The binder covers a surface of a Clostridium protein-tyrosine-phosphatase that runs from a glycine-containing loop to a largely nonpolar patch of helices and loops. All structures and binding effects described here are model predictions, not experimental findings.

Target sequence: MNILFVCTGNTCRSCMAEAIFNYINDNKDICSRSVGLSIVKGSVTSLNSAEIVKSKLGLDLTKRKAIQCSKDDIKNSNIILTMTSHMKDMLISAFPEEKEKIFSLNEYVGVKGDIIDPYGGTITFYEKTFFDLEKSIRLLLEKLKGDRV

Starting binder: QREFEREREYDPGDEELDKMMLKAARKLAKGGKEENKKLYKKMRKILIERGTYRARELLALLMFLYKVFTQ

Folding the sequences together gives this model.
Amino acid sequence: MNILFVCTGNTCRSCMAEAIFNYINDNKDICSRSVGLSIVKGSVTSLNSAEIVKSKLGLDLTKRKAIQCSKDDIKNSNIILTMTSHMKDMLISAFPEEKEKIFSLNEYVGVKGDIIDPYGGTITFYEKTFFDLEKSIRLLLEKLKGDRV
Amino acid sequence: QREFEREREYDPGDEELDKMMLKAARKLAKGGKEENKKLYKKMRKILIERGTYRARELLALLMFLYKVFTQ
Repeated sequence: MNILFVCTGNTCRSCMAEAIFNYINDNKDICSRSVGLSIVKGSVTSLNSAEIVKSKLGLDLTKRKAIQCSKDDIKNSNIILTMTSHMKDMLISAFPEEKEKIFSLNEYVGVKGDIIDPYGGTITFYEKTFFDLEKSIRLLLEKLKGDRV
Repeated sequence: QREFEREREYDPGDEELDKMMLKAARKLAKGGKEENKKLYKKMRKILIERGTYRARELLALLMFLYKVFTQ
């Protein structure tokens, strides 16, 4: 089973989500990746995101390159989890045959609201985004353990 | 910081923009190359002129869909 986290640039929200998921997950049959809808070519994890991930998880993302979302990423992923409901709605509108596997993260796990973009904010706002993601990803992992497949 | 967070959450005028983008997403998925190019240019102009945070986020989505369905 592969899970795809999606945000705009893949340098903040979705790369933190991938790092948190893969750090906490103990099921070798499930993995996560992350991509951005419109990346800056050659961009890497933002400094604030990398600092928070290093501080909380002990992982170094400073050289992780953003990955541009492709049509194959949409088709080949088992579950697609967007950071906002608007991203979800737009992807479903463009890829209606994939609708049953496209959700916002918070919708999928039953949390109100969206994962807010920390870009342009202070390190404190990136830390809040990390905590929001960690909460939702722990719920995601519990939901995945409840599945019989 | 709080105003930064509110700016990203508060957008009372963007429901019309969201509806336009949903329609554009469906059309881009079905359209031919020239039809999609015209739609992309129109929507890009609208989103840039709006200039809000939501409009910039929607622009990223527009660029993605145009690339995927037109190239």

Binder helix 1 lies along target residues I116 to F125, and helix 2 follows the target helix bearing H86, M90 and A94. Helix 4 reaches from target D117 and R13 to L37, L91 and F95. Each trial modifies the incumbent, the best design so far.

## Trial 1: L22K

L22K in the binder is expected to leave affinity about the same. The lysine keeps leucine's contacts with target D89 and M90, and trades a backbone hydrogen bond to S93 for a salt bridge with D89. These changes may offset each other, and the starting design remains the incumbent.

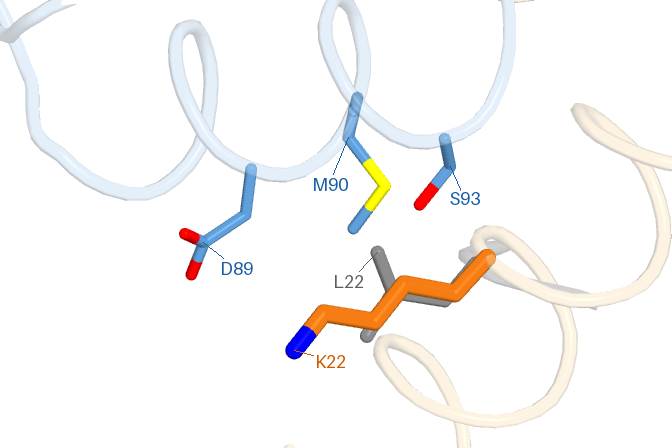
L22K beside target D89, M90 and S93, with the old side chain gray, the new one orange and target residues blue. Here and below, any dashes link polar atoms that lie close in one sampled model; the text follows the consensus of the predictions, so the two can differ.

## Trial 2: F4W + F69H

With F4W + F69H, predicted binding deteriorates sharply. In helix 1, tryptophan stays against the target's P118 to G121 loop and hydrogen-bonds to the Y119 backbone. In helix 4, the more polar histidine retains target A94 and F95 and bonds to the A94 backbone. Binder R8 loses side-chain packing with target I116 and D117. Neither substitution can be blamed alone.

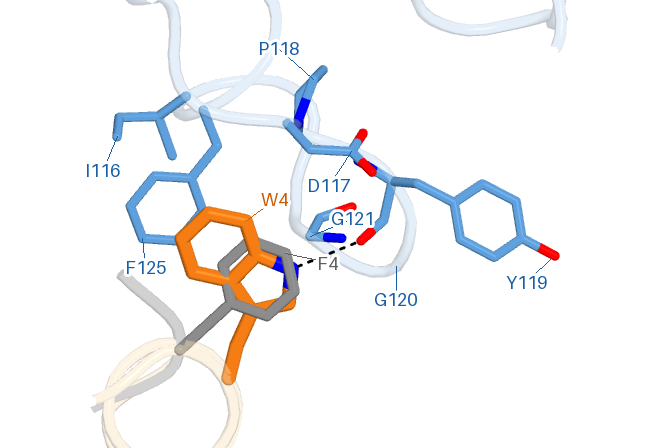
F4W with target I116 to G121 and F125.

## Trial 3: K67R

The K67R variant shows better predicted binding. Lysine in helix 4 only grazes target Q68, whereas arginine rests against it, plausibly because its broad guanidinium group offers more surface. This variant becomes the incumbent.

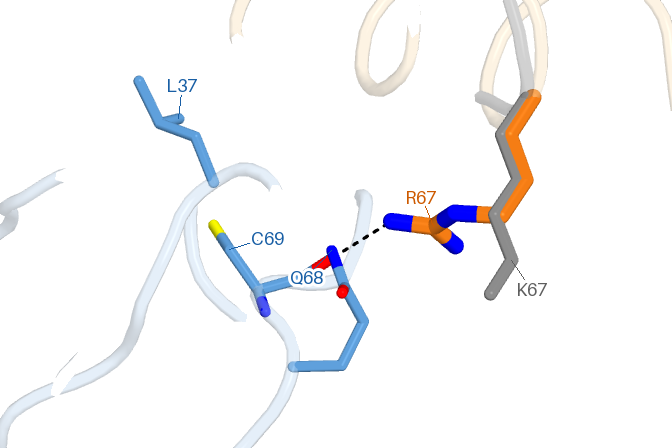
K67R with target L37, Q68 and C69.

## Trial 4: F64M

F64M is expected to lower affinity greatly. The helix 4 phenylalanine sits among target L37, C69, L91 and F95, and methionine keeps only L37 and C69. A flexible chain probably fills this nonpolar pocket less well than a flat ring.

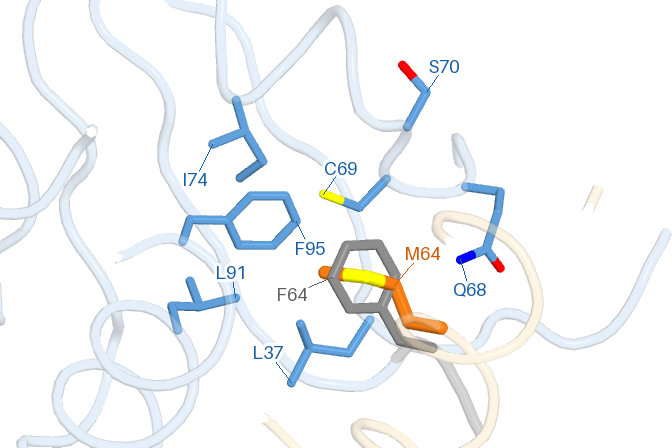
F64M among target L37, C69, L91 and F95.

## Trial 5: E5D + F64W

For E5D + F64W, modelled binding falls far below the incumbent's. The shorter aspartate in helix 1 loses target F125. Tryptophan keeps phenylalanine's partners and adds target I74 and a hydrogen bond to the C69 backbone. The extra contacts do not ensure a better fit, though either substitution could cause the loss.

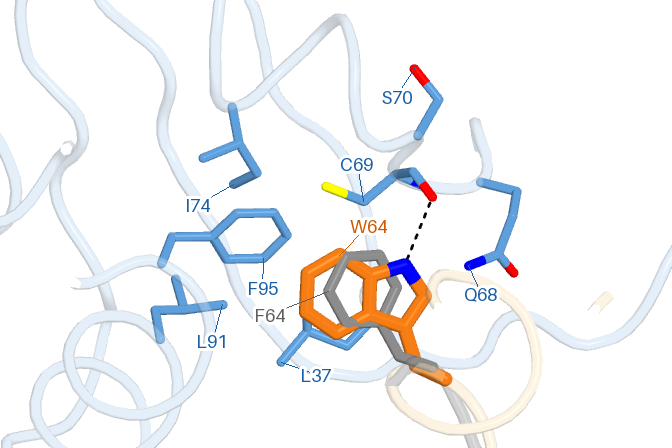
F64W among target L37, C69, I74, L91 and F95.

## Trial 6: M63K

The M63K variant shows essentially unchanged predicted binding and is not retained. Both side chains merely brush target S38, so this helix 4 position appears peripheral enough to accept a charge.

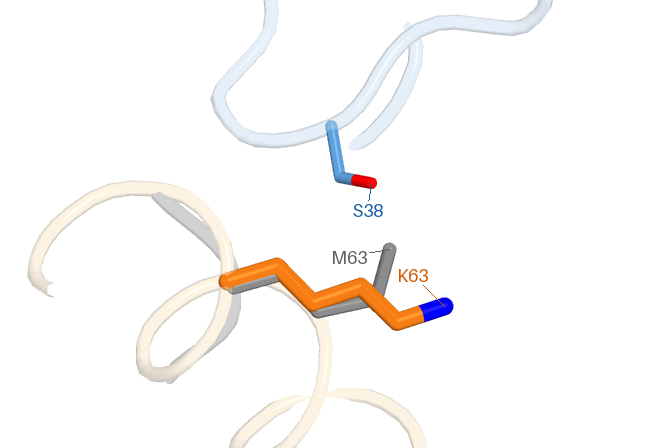
M63K near target S38.

## Trial 7: L22K

L22K, now alongside R67, is again expected to leave affinity intact. The salt bridge with target D89 once more replaces the backbone bond to S93, and binder E57 again loses target M87. The incumbent keeps L22.

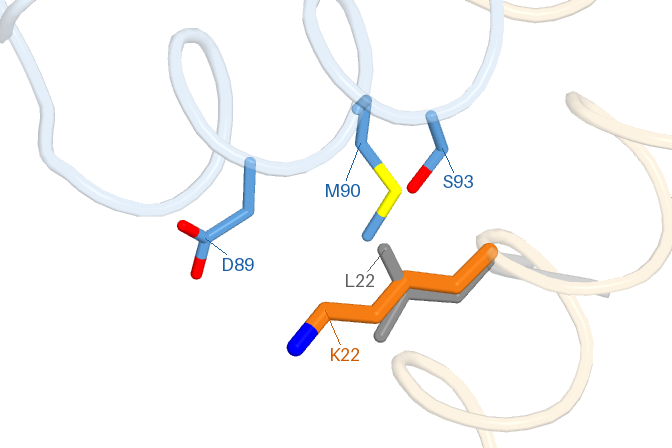
L22K with target D89, M90 and S93.

## Trial 8: R54E

With R54E, predicted binding holds roughly steady, and the incumbent stands. Glutamate, like arginine, touches and hydrogen-bonds to target H86. Tolerance of the reversal suggests that this helix 4 position does not need a positive charge.

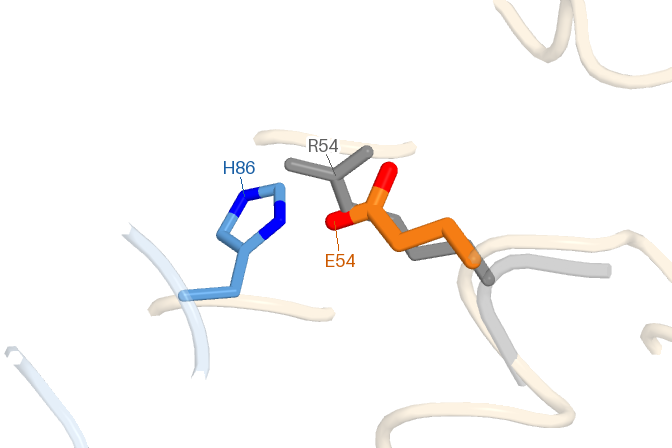
R54E beside target H86.

## Trial 9: Y53L

The Y53L variant shows about the same modelled binding and is set aside. The helix 4 tyrosine touches and hydrogen-bonds to target D117, while leucine makes no lasting contact. That bond appears dispensable, perhaps because water can satisfy the aspartate equally well.

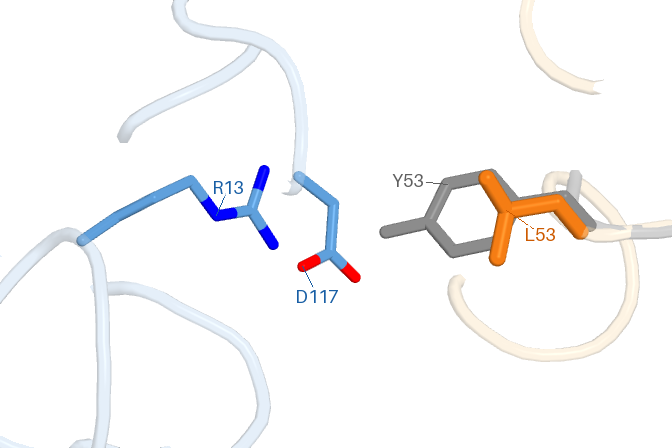
Y53L with target R13 and D117.

## Trial 10: E5D + F64H

E5D + F64H is expected to weaken affinity severely. No reliable bound arrangement emerges, so the new contacts are unknown. Histidine may be too polar for the pocket around target L37 and L91, but its effect cannot be separated from that of shortening binder E5.

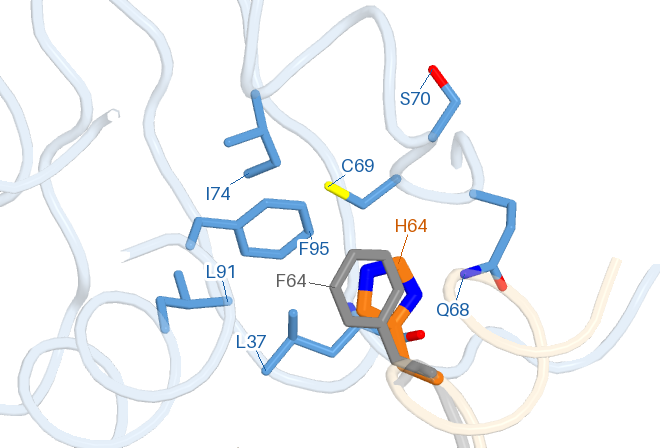
F64H, with the variant laid onto the earlier design's pose, among target L37, C69, L91 and F95.

## Trial 11: F69L

With F69L, predicted binding deteriorates steeply. Leucine still meets target A94 and F95, but at the far end of the interface, binder F4 loses target G120 and G121, and binder E5 loses F125. The aromatic ring may help seat the whole binder in a way that a smaller nonpolar group cannot.

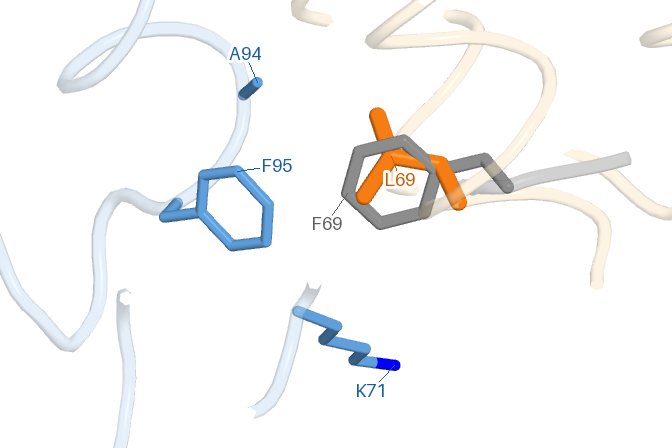
F69L with target K71, A94 and F95.

## Trial 12: R54N

The R54N variant shows better predicted binding and becomes the incumbent. Asparagine gives up the hydrogen bond to target H86 and hardly reaches it. Meanwhile, binder E57 touches and hydrogen-bonds to target T84, and binder A25 meets target M90. Since glutamate brought no gain, a short, neutral side chain may let its neighbors settle more favorably.

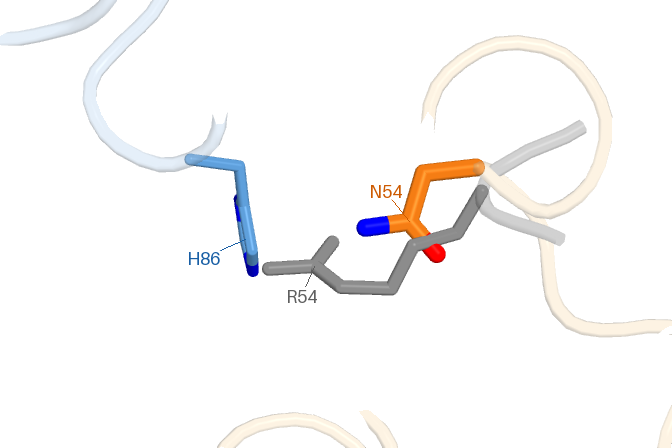
R54N near target H86.

## Trial 13: R8H

R8H is expected to lower affinity. The helix 1 arginine lies against target I116 and hydrogen-bonds to the D117 backbone, whereas histidine makes no consistent contact. It is probably too short to reach the loop.

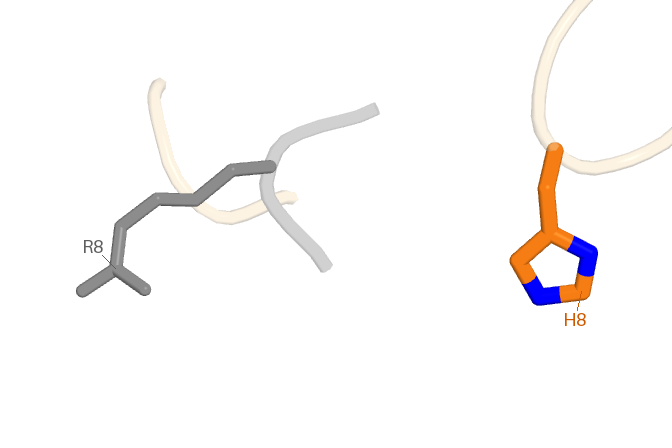
R8H, with the old binder laid onto the new pose and no target residue close enough to be drawn.

## Trial 14: L65M

With L65M, modelled binding worsens. Both helix 4 side chains touch target A94, so the direct contact does not explain the decline. Binder A25 and A29 lose target M90 and A94, respectively, hinting that branched leucine better supports the placement of helix 2.

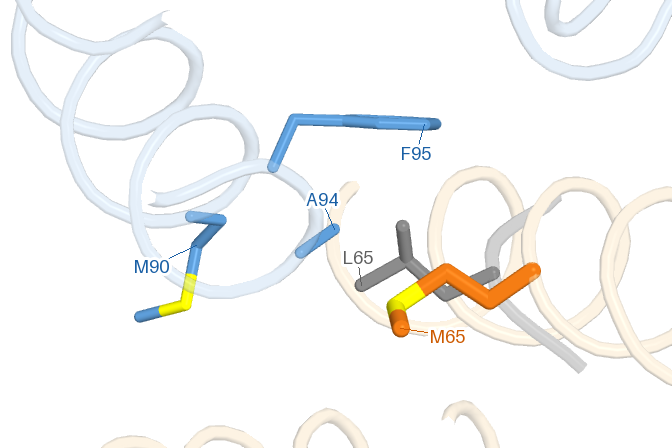
L65M with target M90, A94 and F95.

## Trial 15: R26Q + F64Y

The R26Q + F64Y variant shows much poorer predicted binding. Glutamine in helix 2 preserves the contact with target S93. Tyrosine keeps target L37 and C69 but loses L91, and binder R67 leaves target Q68. The added hydroxyl may suit the pocket poorly, although R26Q could also contribute.

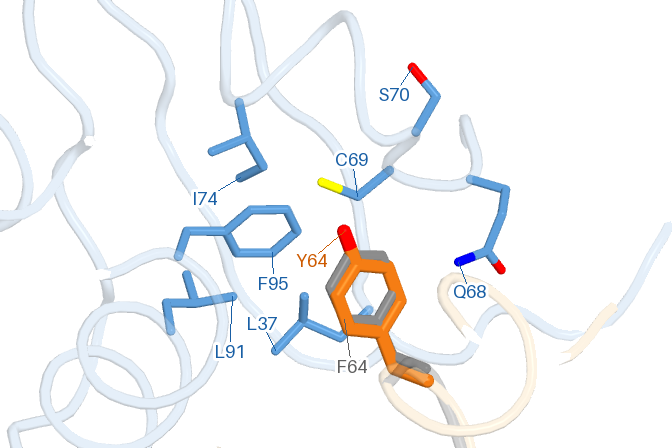
F64Y among target L37, Q68, C69 and L91.

## Trial 16: F69R

F69R is expected to reduce affinity drastically. Arginine bonds to the target A94 backbone but abandons phenylalanine's packing with K71, A94 and F95. Helix 2 also loses contacts. As with leucine, the missing ring is a likely cause, possibly compounded by placing a positive charge near target K71.

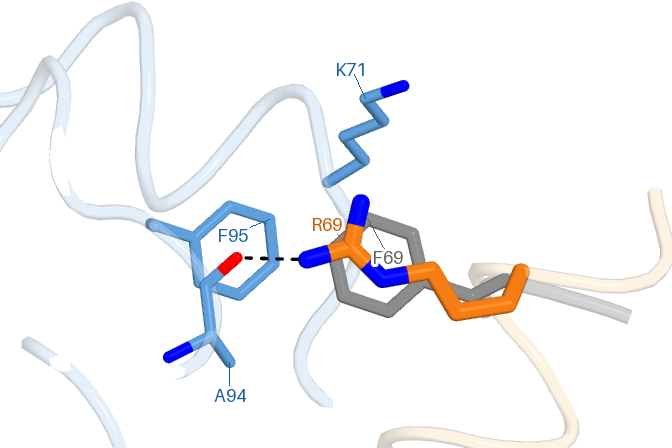
F69R with target K71, A94 and F95.

## Trial 17: D18L + L61V

With D18L + L61V, predicted binding improves, and the variant becomes the incumbent. Leucine in helix 2 stays against target H86 without aspartate's hydrogen bond, while valine in helix 4 retains target L37, M87 and M90. Binder A60 gains a backbone hydrogen bond to target S38, and binder F64 reaches S70. Burying less charge or seating helix 4 more closely could each help, but the contributions are not separated.

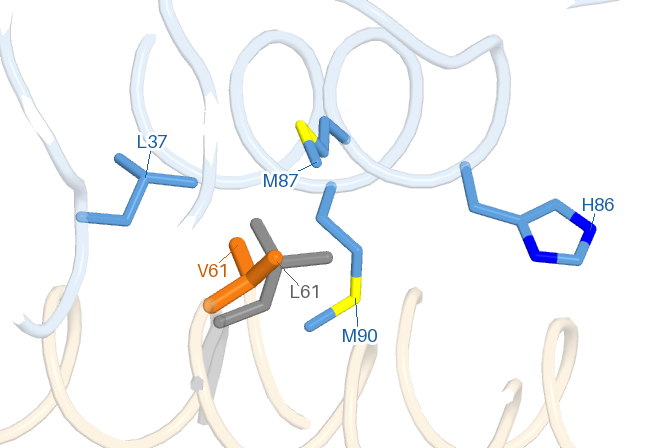
L61V with target L37, H86, M87 and M90.

## What the predictions favor

The best design carries D18L + R54N + L61V + K67R. It has a confidently modelled interface and far better predicted binding than the starting design.

Final binder: QREFEREREYDPGDEELLKMMLKAARKLAKGGKEENKKLYKKMRKILIERGTYNARELLAVLMFLYRVFTQ

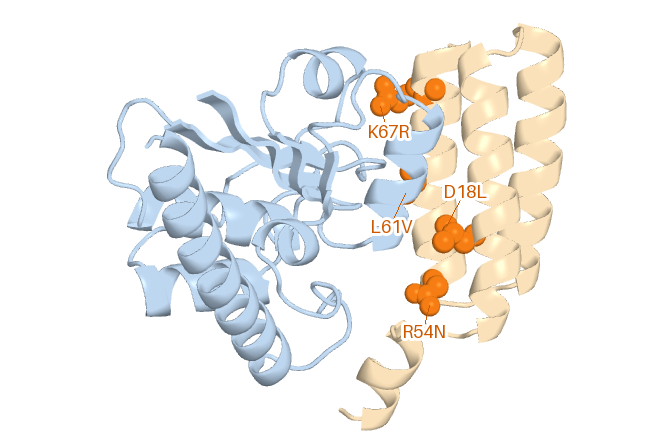
The final complex, with the target pale blue, the binder pale orange and side chains that differ from the start as orange spheres.

The predictions favor phenylalanine at binder position 64, amid target L37, C69 and L91, and at position 69, against target K71, A94 and F95. Every variant altering either ring fares far worse, although only F64M, F69L and F69R isolate the effect. Binder L65 is preferred over methionine beside target A94, and the long R8 over histidine at the I116 to Y119 loop. Binder F4 also lines that loop and E5 meets target F125, but neither is tested alone.

Around target H86, M87 and M90, the predictions favor uncharged binder side chains: a short asparagine at 54 and, as a pair, leucine at 18 and valine at 61. Arginine is preferred over lysine at 67, though its contact with target Q68 is not evident in the final model. Binder positions 22, 53 and 63 tolerate the replacements tried. The main thing to avoid is trading well-fitted nonpolar packing for extra polar bonds, which do not by themselves ensure better predicted binding.